Binder Substitutions Against a Pterin Dehydratase-Like Protein

The target is a putative pterin-4-alpha-carbinolamine dehydratase from the archaeal phylum Nitrososphaerota, possibly one domain of a longer protein. Enzymes of this family help recycle a pterin cofactor.

Target sequence: MEGALTRRLKVEEAKRMVARIRPWRLAGRYIYRSVKTRDFAEALKLLNRIARVAEEANHHPDVELGYGYLRLRLTTHDAGGLTVRDFSLAERVERVISLWSRGLRGRRRV

The site combines a helix with a neighbouring strand. The helix offers greasy residues (F40, L44, L47, A51) alongside polar or charged ones (N48, R52, E55). The strand runs from D62 to G66 and has exposed backbone. Loop residues such as N58 and H60 lie between them.

The binder is a 70-residue miniprotein. Its first loop lies along the target helix, its third strand pairs with the target strand, and its first helix covers F40 and L65.

Starting binder sequence: GSDDDALLFRGYRLVVTPLSDGTYELRLTRRSRLDPADPDRPGRSPYGPIIRFRNRADLLEFLAALLRQQ

Backbone model:
Amino acid sequence: MEGALTRRLKVEEAKRMVARIRPWRLAGRYIYRSVKTRDFAEALKLLNRIARVAEEANHHPDVELGYGYLRLRLTTHDAGGLTVRDFSLAERVERVISLWSRGLRGRRRV
Amino acid sequence: GSDDDALLFRGYRLVVTPLSDGTYELRLTRRSRLDPADPDRPGRSPYGPIIRFRNRADLLEFLAALLRQQ
């Protein structure tokens, strides 16, 4: 958010922040989120929705995309680690994943 | 519906780099005119997302999907 003032978070700060977005996990200098999908097309559709949020934030995850899965890693490369921008984006991305997951449970498709 | 899910990545420059572990890295660089008010927004990073593929088949499937959306 405050890009010009964004600093690399200390480990204890990052631990506290990741605890608020439970599905995301902390691994050294990044946080990550793994999502299983039915096939490649579903993983790609989900990625495309996440990309729209990332474009709005002008901050992008590192992505692994393949058949049946999407893996996201957030870090601020210029800072050499995690910043508040990573957690802010993770919260928005998690909202996308949550809505997508609810839509896939067959609650509205007939 | 499904047309609303068109890939956002149209208009990016695509650079593919095979990695030593047999995976592929796709770097997307923003050059899009998809936002007429901001074709090269000042202060915006020229780099889009970095997408990694475990194997060639996944990379090719992504590219095929991107081309189908043109």

Everything here, structures and outcomes alike, is computed; nothing was measured in an assay. The starting design is the first running best, and each candidate is compared with the running best of its moment.

1. Q: Y12→L/E61→D changes a loop residue and a helix residue of the binder. Is this variant predicted to bind the target worse?
A: Yes, far worse, so the running best stays. Binder Y12 had hydrogen-bonded to target E55, and binder E61 had rested against target F40. Leucine cannot make that side-chain hydrogen bond, and aspartate is shorter than glutamate; either could plausibly hurt. The model gives no trustworthy placement for the new complex, so the blame cannot be divided.

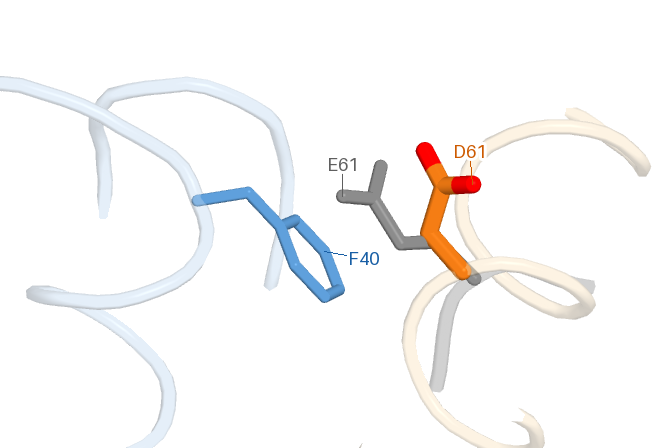
Close-up of E61→D near target F40, with the old side chain gray, the new one orange and the target blue. These views use one predicted model apiece and draw its polar contacts as dashes; the text follows the consensus of the predictions, so the two can differ.

2. Q: Were the binder to carry L7→Y, in the loop along the target helix, how would it be expected to fare against the running best?
A: Likely worse, and it is not kept. Binder L7 sits against target L44 and N48. Tyrosine is bulkier and brings a polar hydroxyl, which may suit this spot poorly. The predicted complex is too uncertain to show where the new ring goes.

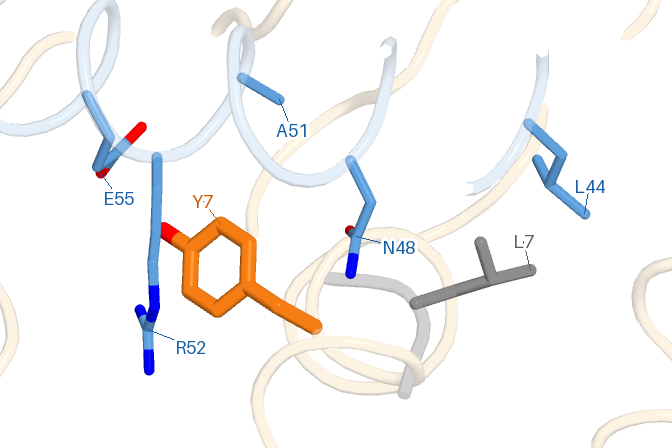
Close-up of L7→Y with target residues L44, N48, A51, R52 and E55.

3. Q: Say we engineer P49→W into the binder's third strand. Is the predicted result a gain, a loss, or no real change?
A: A large gain, and W49 is carried forward. Binder P49 touched only target H60. W49 reaches A51, A54, H60, P61 and V63 of the target and adds a hydrogen bond with target E55. The likely reason is size: a broad aromatic side chain covers far more of this mostly nonpolar patch than proline can.

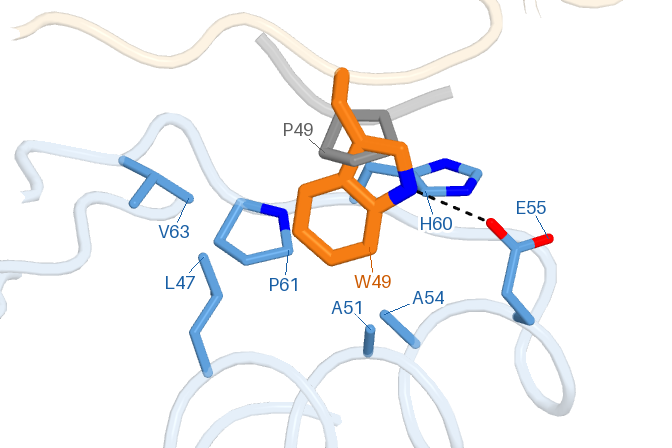
Close-up of P49→W with target residues L47, A51, A54, E55, H60, P61 and V63.

4. Q: Should L8→T/R54→F, two loop substitutions in the binder, go into the next round on predicted affinity?
A: Optional; predicted binding is about the same, and the running best stays. Binder L8 hydrogen-bonds through its backbone to target N48 and lies against A51 and R52. T8 keeps the backbone bond, adds a side-chain one to N48, and loses the A51 contact. At position 54, arginine and phenylalanine both lie against target Y69. The retained contacts may explain the small effect.

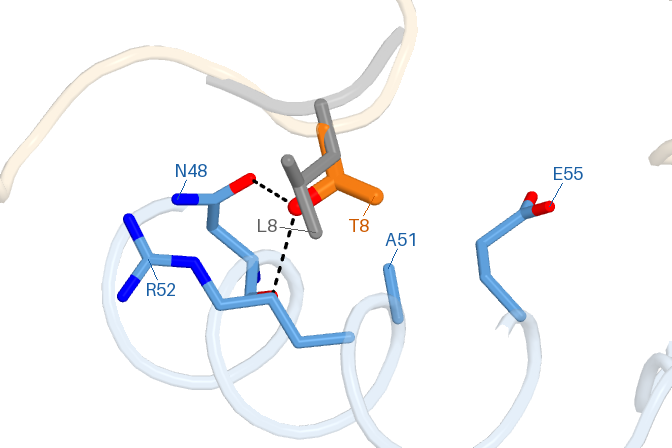
Close-up of L8→T with target residues N48, A51, R52 and E55.

5. Q: Determine whether P46→L/I50→L, one loop and one strand substitution, is predicted to retain, exceed, or fall short of the running best's binding.
A: It roughly retains it, and the substitutions are not adopted. Binder position 46 has no lasting target contact with either residue. Position 50 pairs backbone to backbone with target V63, and leucine preserves that pairing. Since isoleucine and leucine are similar in size and greasiness, little change is reasonable.

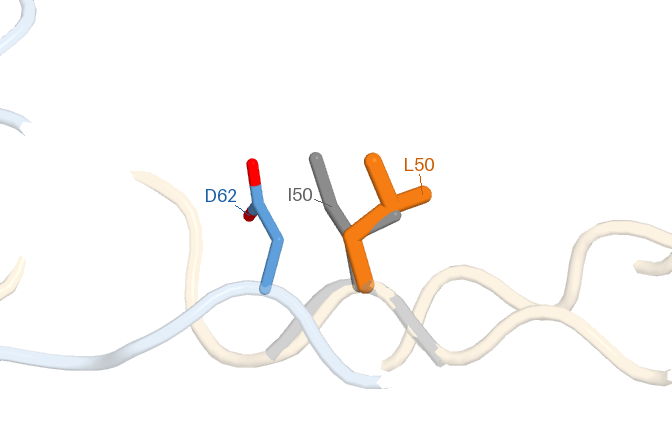
Close-up of I50→L with target residue D62.

6. Q: What is L8→A, in the binder's first loop, predicted to do to affinity for the target?
A: Nothing meaningful; affinity holds about steady, and L8 stays. Alanine still touches target A51 but loses the contact with target R52 and the backbone hydrogen bond to N48. The lost contacts would suggest some harm, yet the prediction shows none, and the contacts do not explain why.

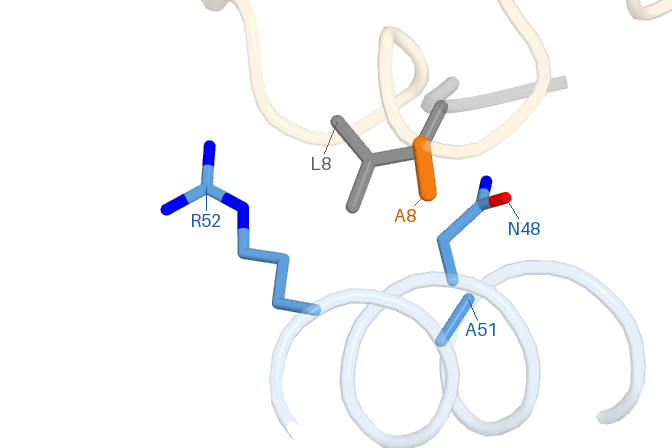
Close-up of L8→A with target residues N48, A51 and R52.

7. Q: Is the A6→L variant, changed in the same binder loop, predicted to bind the target worse?
A: Yes, worse, and A6 is retained. Binder A6 hydrogen-bonds through its backbone to target N48. L6 loses that bond, although its larger side chain gains contact with target L44 and N48. One inference is that the added greasy contact does not repay the lost backbone bond.

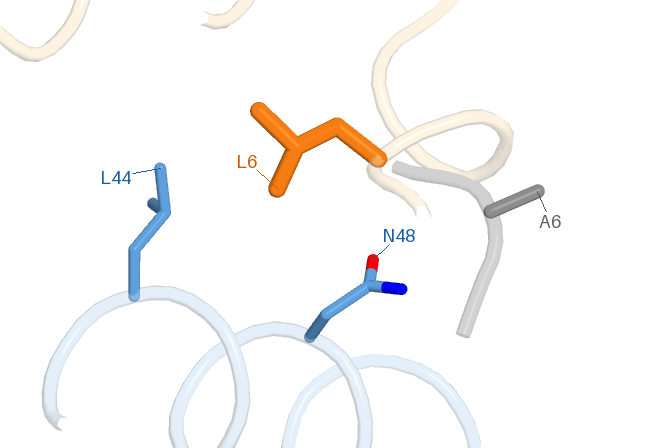
Close-up of A6→L with target residues L44 and N48.

8. Q: Were the binder to carry L8→V/E61→R, one substitution in the first loop and one in the first helix, how would it be expected to fare against the running best?
A: Likely better, and both substitutions are carried forward. V8 keeps the backbone hydrogen bond to target N48 and the contacts with A51 and R52, and adds contact with E55. R61 still lies against target F40, as E61 did, but with the opposite charge. Binder A6 also gains a backbone hydrogen bond to target R52. The added contacts fit the gain, but the pair was tried together, so neither substitution can claim it.

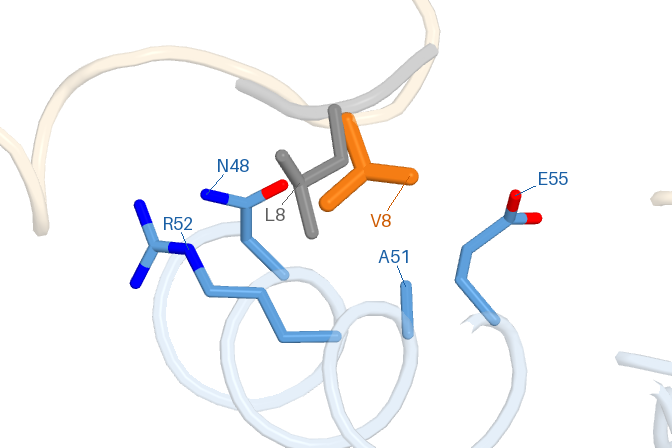
Close-up of L8→V with target residues N48, A51, R52 and E55.

9. Q: Say we engineer I51→W/R61→W into the binder, on its third strand and first helix. Is the predicted result a gain, a loss, or no real change?
A: A large loss, so I51 and R61 remain. The new side chains actually touch more: W51 meets target L47, V63 and L65, while W61 meets F40 and Y67. Elsewhere, however, V8 loses target E55, F9 loses L47, and R30 loses its salt bridge with E55. Two bulky rings may displace neighbouring contacts, though which one matters more is unresolved.

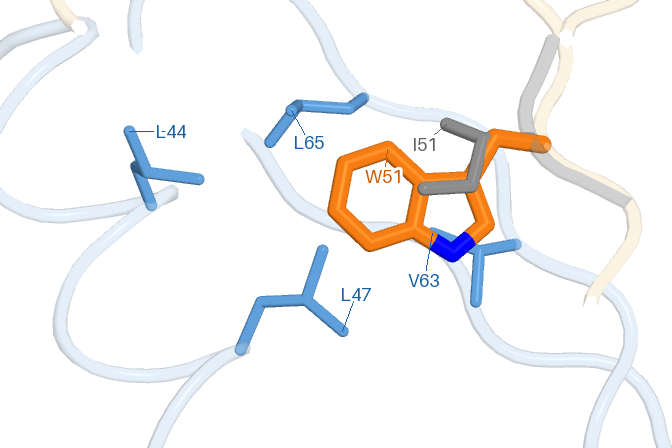
Close-up of I51→W with target residues L44, L47, V63 and L65.

10. Q: Should R44→S/P46→D, both in a binder loop, go into the next round on predicted affinity?
A: Optional; predicted binding is about the same, and neither is adopted. In the running best, binder R44 and P46 have no lasting target contact, and neither do S44 and D46. Residues that do not touch the target would be expected to matter little, even when their charge changes.

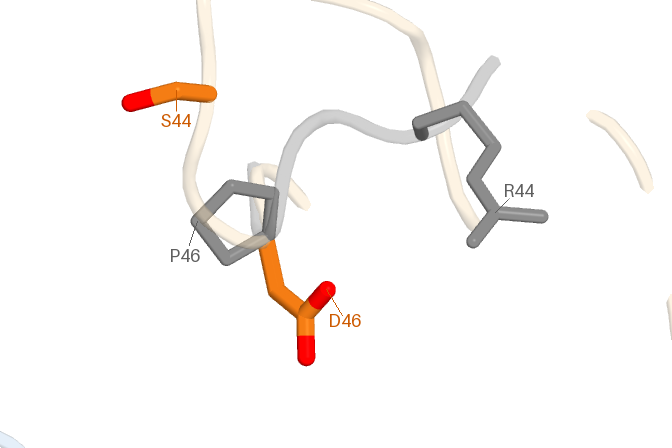
Close-up of R44→S and P46→D, with no target residue close enough to be drawn.

11. Q: Determine whether D3→Q/F9→V, two substitutions near the start of the binder, is predicted to retain, exceed, or fall short of the running best's binding.
A: It falls far short, and the running best stands. Binder F9 presses against target L47 and A51, whereas V9 makes no lasting contact. D3 only grazed target R52, and Q3 does not hold on either. Backbone hydrogen bonds from binder D4 to target R52, and from A6 to N48 and R52, vanish too. Valine's smaller size may leave the helix poorly covered, but the paired substitution keeps this from being proven.

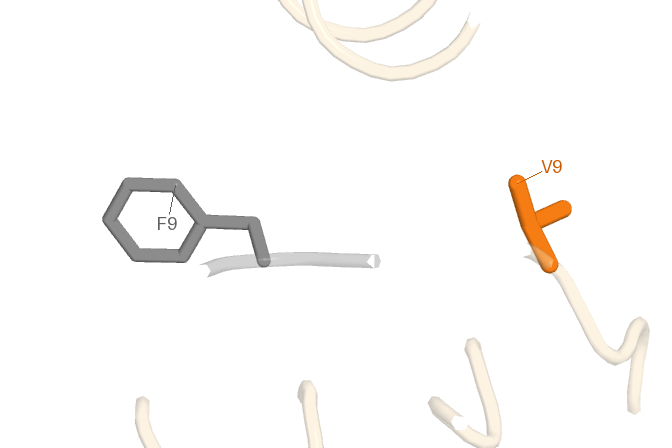
Close-up of F9→V with the old binder laid onto the new pose, and no target residue close enough to be drawn.

12. Q: What is A6→L/I50→S, one loop and one strand substitution, predicted to do to the binder's affinity for the target?
A: Nothing meaningful; affinity is about level, and the running best is unchanged. L6 keeps the backbone hydrogen bonds to target N48 and R52, and S50 keeps its backbone pairing with V63. Binder R52 also gains contact with target E64. Preserved backbone bonds are a plausible reason for the steady result, and they were not preserved when A6→L was tried alone in the earlier background.

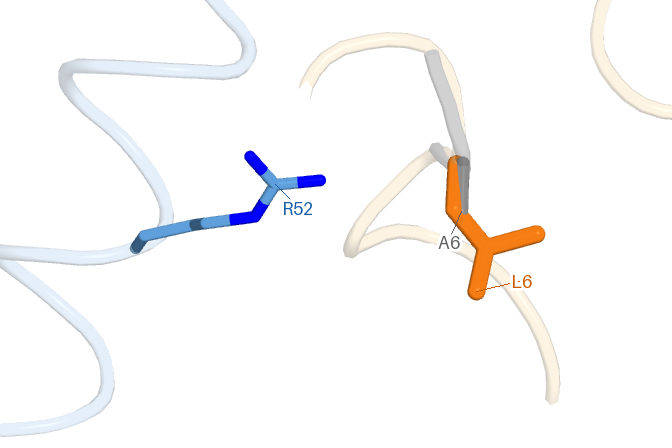
Close-up of A6→L with target residue R52.

13. Q: Is the F53→I variant, changed on the binder's third strand, predicted to bind the target worse?
A: No, about equally, and F53 stays. Binder F53 rests against target L65, while the smaller I53 only grazes it. Other binder residues take up contacts: Y12 with target E55, I51 with L65, and R52 with E64. These may offset the weaker contact at position 53.

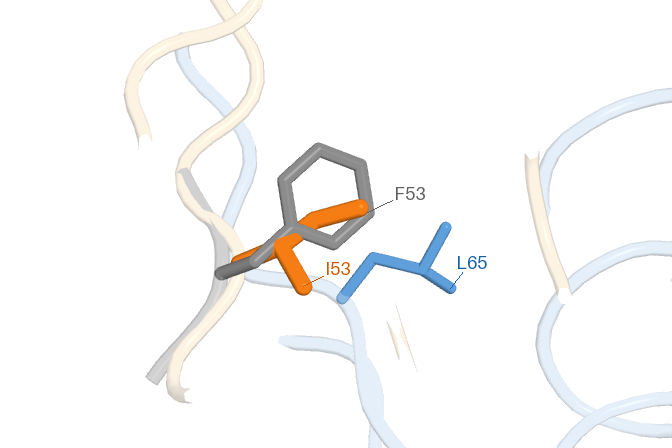
Close-up of F53→I with target residue L65.

14. Q: Were the binder to carry R30→L/R68→A, in a loop and in the first helix, how would it be expected to fare against the running best?
A: Likely about on par, and both arginines stay. L30 cannot form the salt bridge that binder R30 makes with target E55. Position 68 has no lasting target contact before or after. The salt bridge may add little here, perhaps because exposed charges pay a cost to shed water.

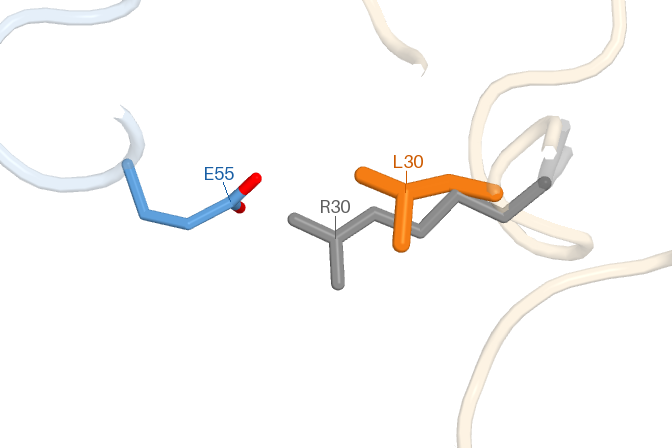
Close-up of R30→L with target residue E55.

15. Q: Say we engineer A6→S/Y12→M into two of the binder's loop positions. Is the predicted result a gain, a loss, or no real change?
A: No real change, and neither is adopted. S6 retains the backbone hydrogen bonds to target N48 and R52. M12 loses the hydrogen bond between Y12 and target E55, leaving only a slight touch. That bond therefore looks dispensable in this background, at least alongside A6→S.

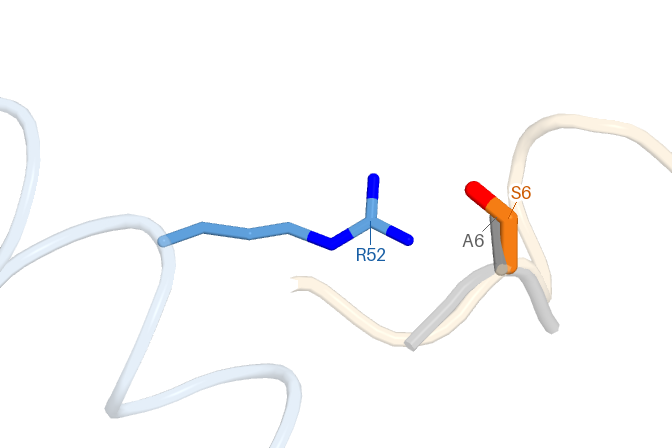
Close-up of A6→S with target residue R52.

16. Q: Should Y47→E/G48→L, in the loop leading to the binder's third strand, go into the next round on predicted affinity?
A: Optional; predicted binding is about the same, and the running best stays. Binder Y47 made only slight contact with target N58. E47 settles against target H60 but sits near E55, which carries the same negative charge. L48, like G48, just grazes H60. The new contact and the repulsion may roughly cancel.

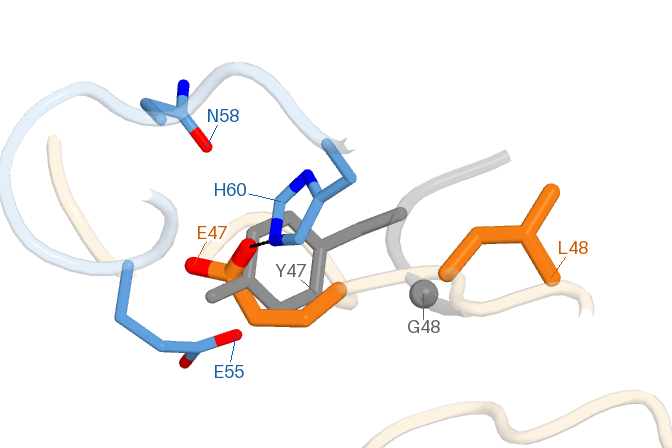
Close-up of Y47→E and G48→L with target residues E55, N58 and H60.

17. Q: Determine whether D5→S, in the binder's first loop, is predicted to retain, exceed, or fall short of the running best's binding.
A: It roughly retains it, and D5 stays. Binder D5 has only a marginal contact with target R52, and S5 has similarly marginal ones with N48 and R52. Removing a negative charge would be expected to cost little where contact is already so slight.

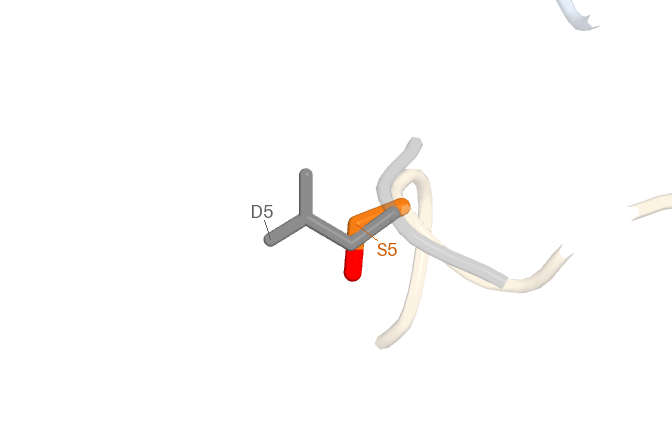
Close-up of D5→S, with no target residue close enough to be drawn.

18. Q: What is G48→Q/I51→L, one loop and one strand substitution, predicted to do to the binder's affinity for the target?
A: Nothing meaningful; affinity holds about steady, and the substitutions are not adopted. L51 keeps the contact I51 made with target V63, and Q48 touches H60 as lightly as G48 did. Leucine and isoleucine are similarly sized and greasy, which fits the result.

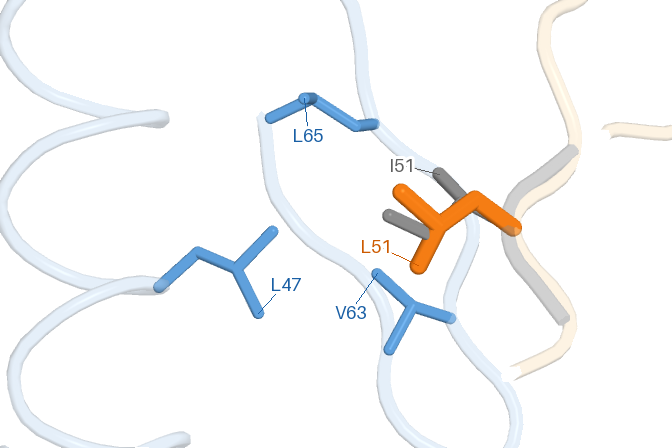
Close-up of I51→L with target residues L47, V63 and L65.

The overall best is the starting design with P49→W, L8→V and E61→R. It is predicted to bind far better than the starting design, with a confidently modelled interface.

Final binder sequence: GSDDDALVFRGYRLVVTPLSDGTYELRLTRRSRLDPADPDRPGRSPYGWIIRFRNRADLLRFLAALLRQQ

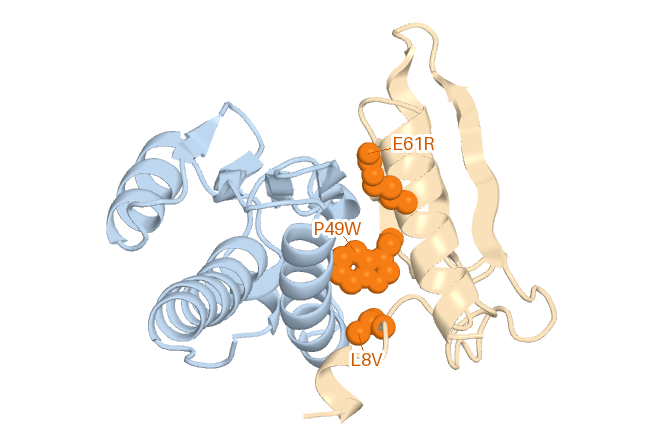
The whole final complex, with the target pale blue, the binder pale orange and the side chains that differ from the start shown as orange spheres.

What this target wants from a binder

The predictions favor a large aromatic side chain at binder position 49, where tryptophan covers A51, A54, H60, P61 and V63 of the target and hydrogen-bonds with E55. This is the clearest lesson, because the substitution was tested alone.

Along the target helix, they favor keeping leucine at position 7, since tyrosine fares worse, and probably phenylalanine at 9, though its loss was tested only alongside D3→Q. Position 8 tolerates several smaller side chains; valine appears in a winning pair, but its own share is unknown. At position 6, what seems to matter is keeping the backbone hydrogen bonds: serine and leucine are both tolerated in paired candidates that keep them, while leucine alone, without them, does worse.

Along the target strand, position 50 mainly supplies backbone pairing with V63, so leucine and serine both pass in paired tests. Position 51 suits a medium-sized greasy residue, and position 53 accepts isoleucine in place of phenylalanine. On the binder helix, arginine at 61 belongs to the winning pair, while aspartate and tryptophan there appear only in losing pairs.

The predictions advise against crowding positions 51 and 61 with tryptophan together, and against trading away backbone hydrogen bonds for extra greasy contact. They also suggest spending little effort on positions 5, 44, 46, 47 and 48, where the substitutions tried changed little. Charged or polar links to target E55 from positions 12 and 30 look optional in the later background, though each was tested only within a pair.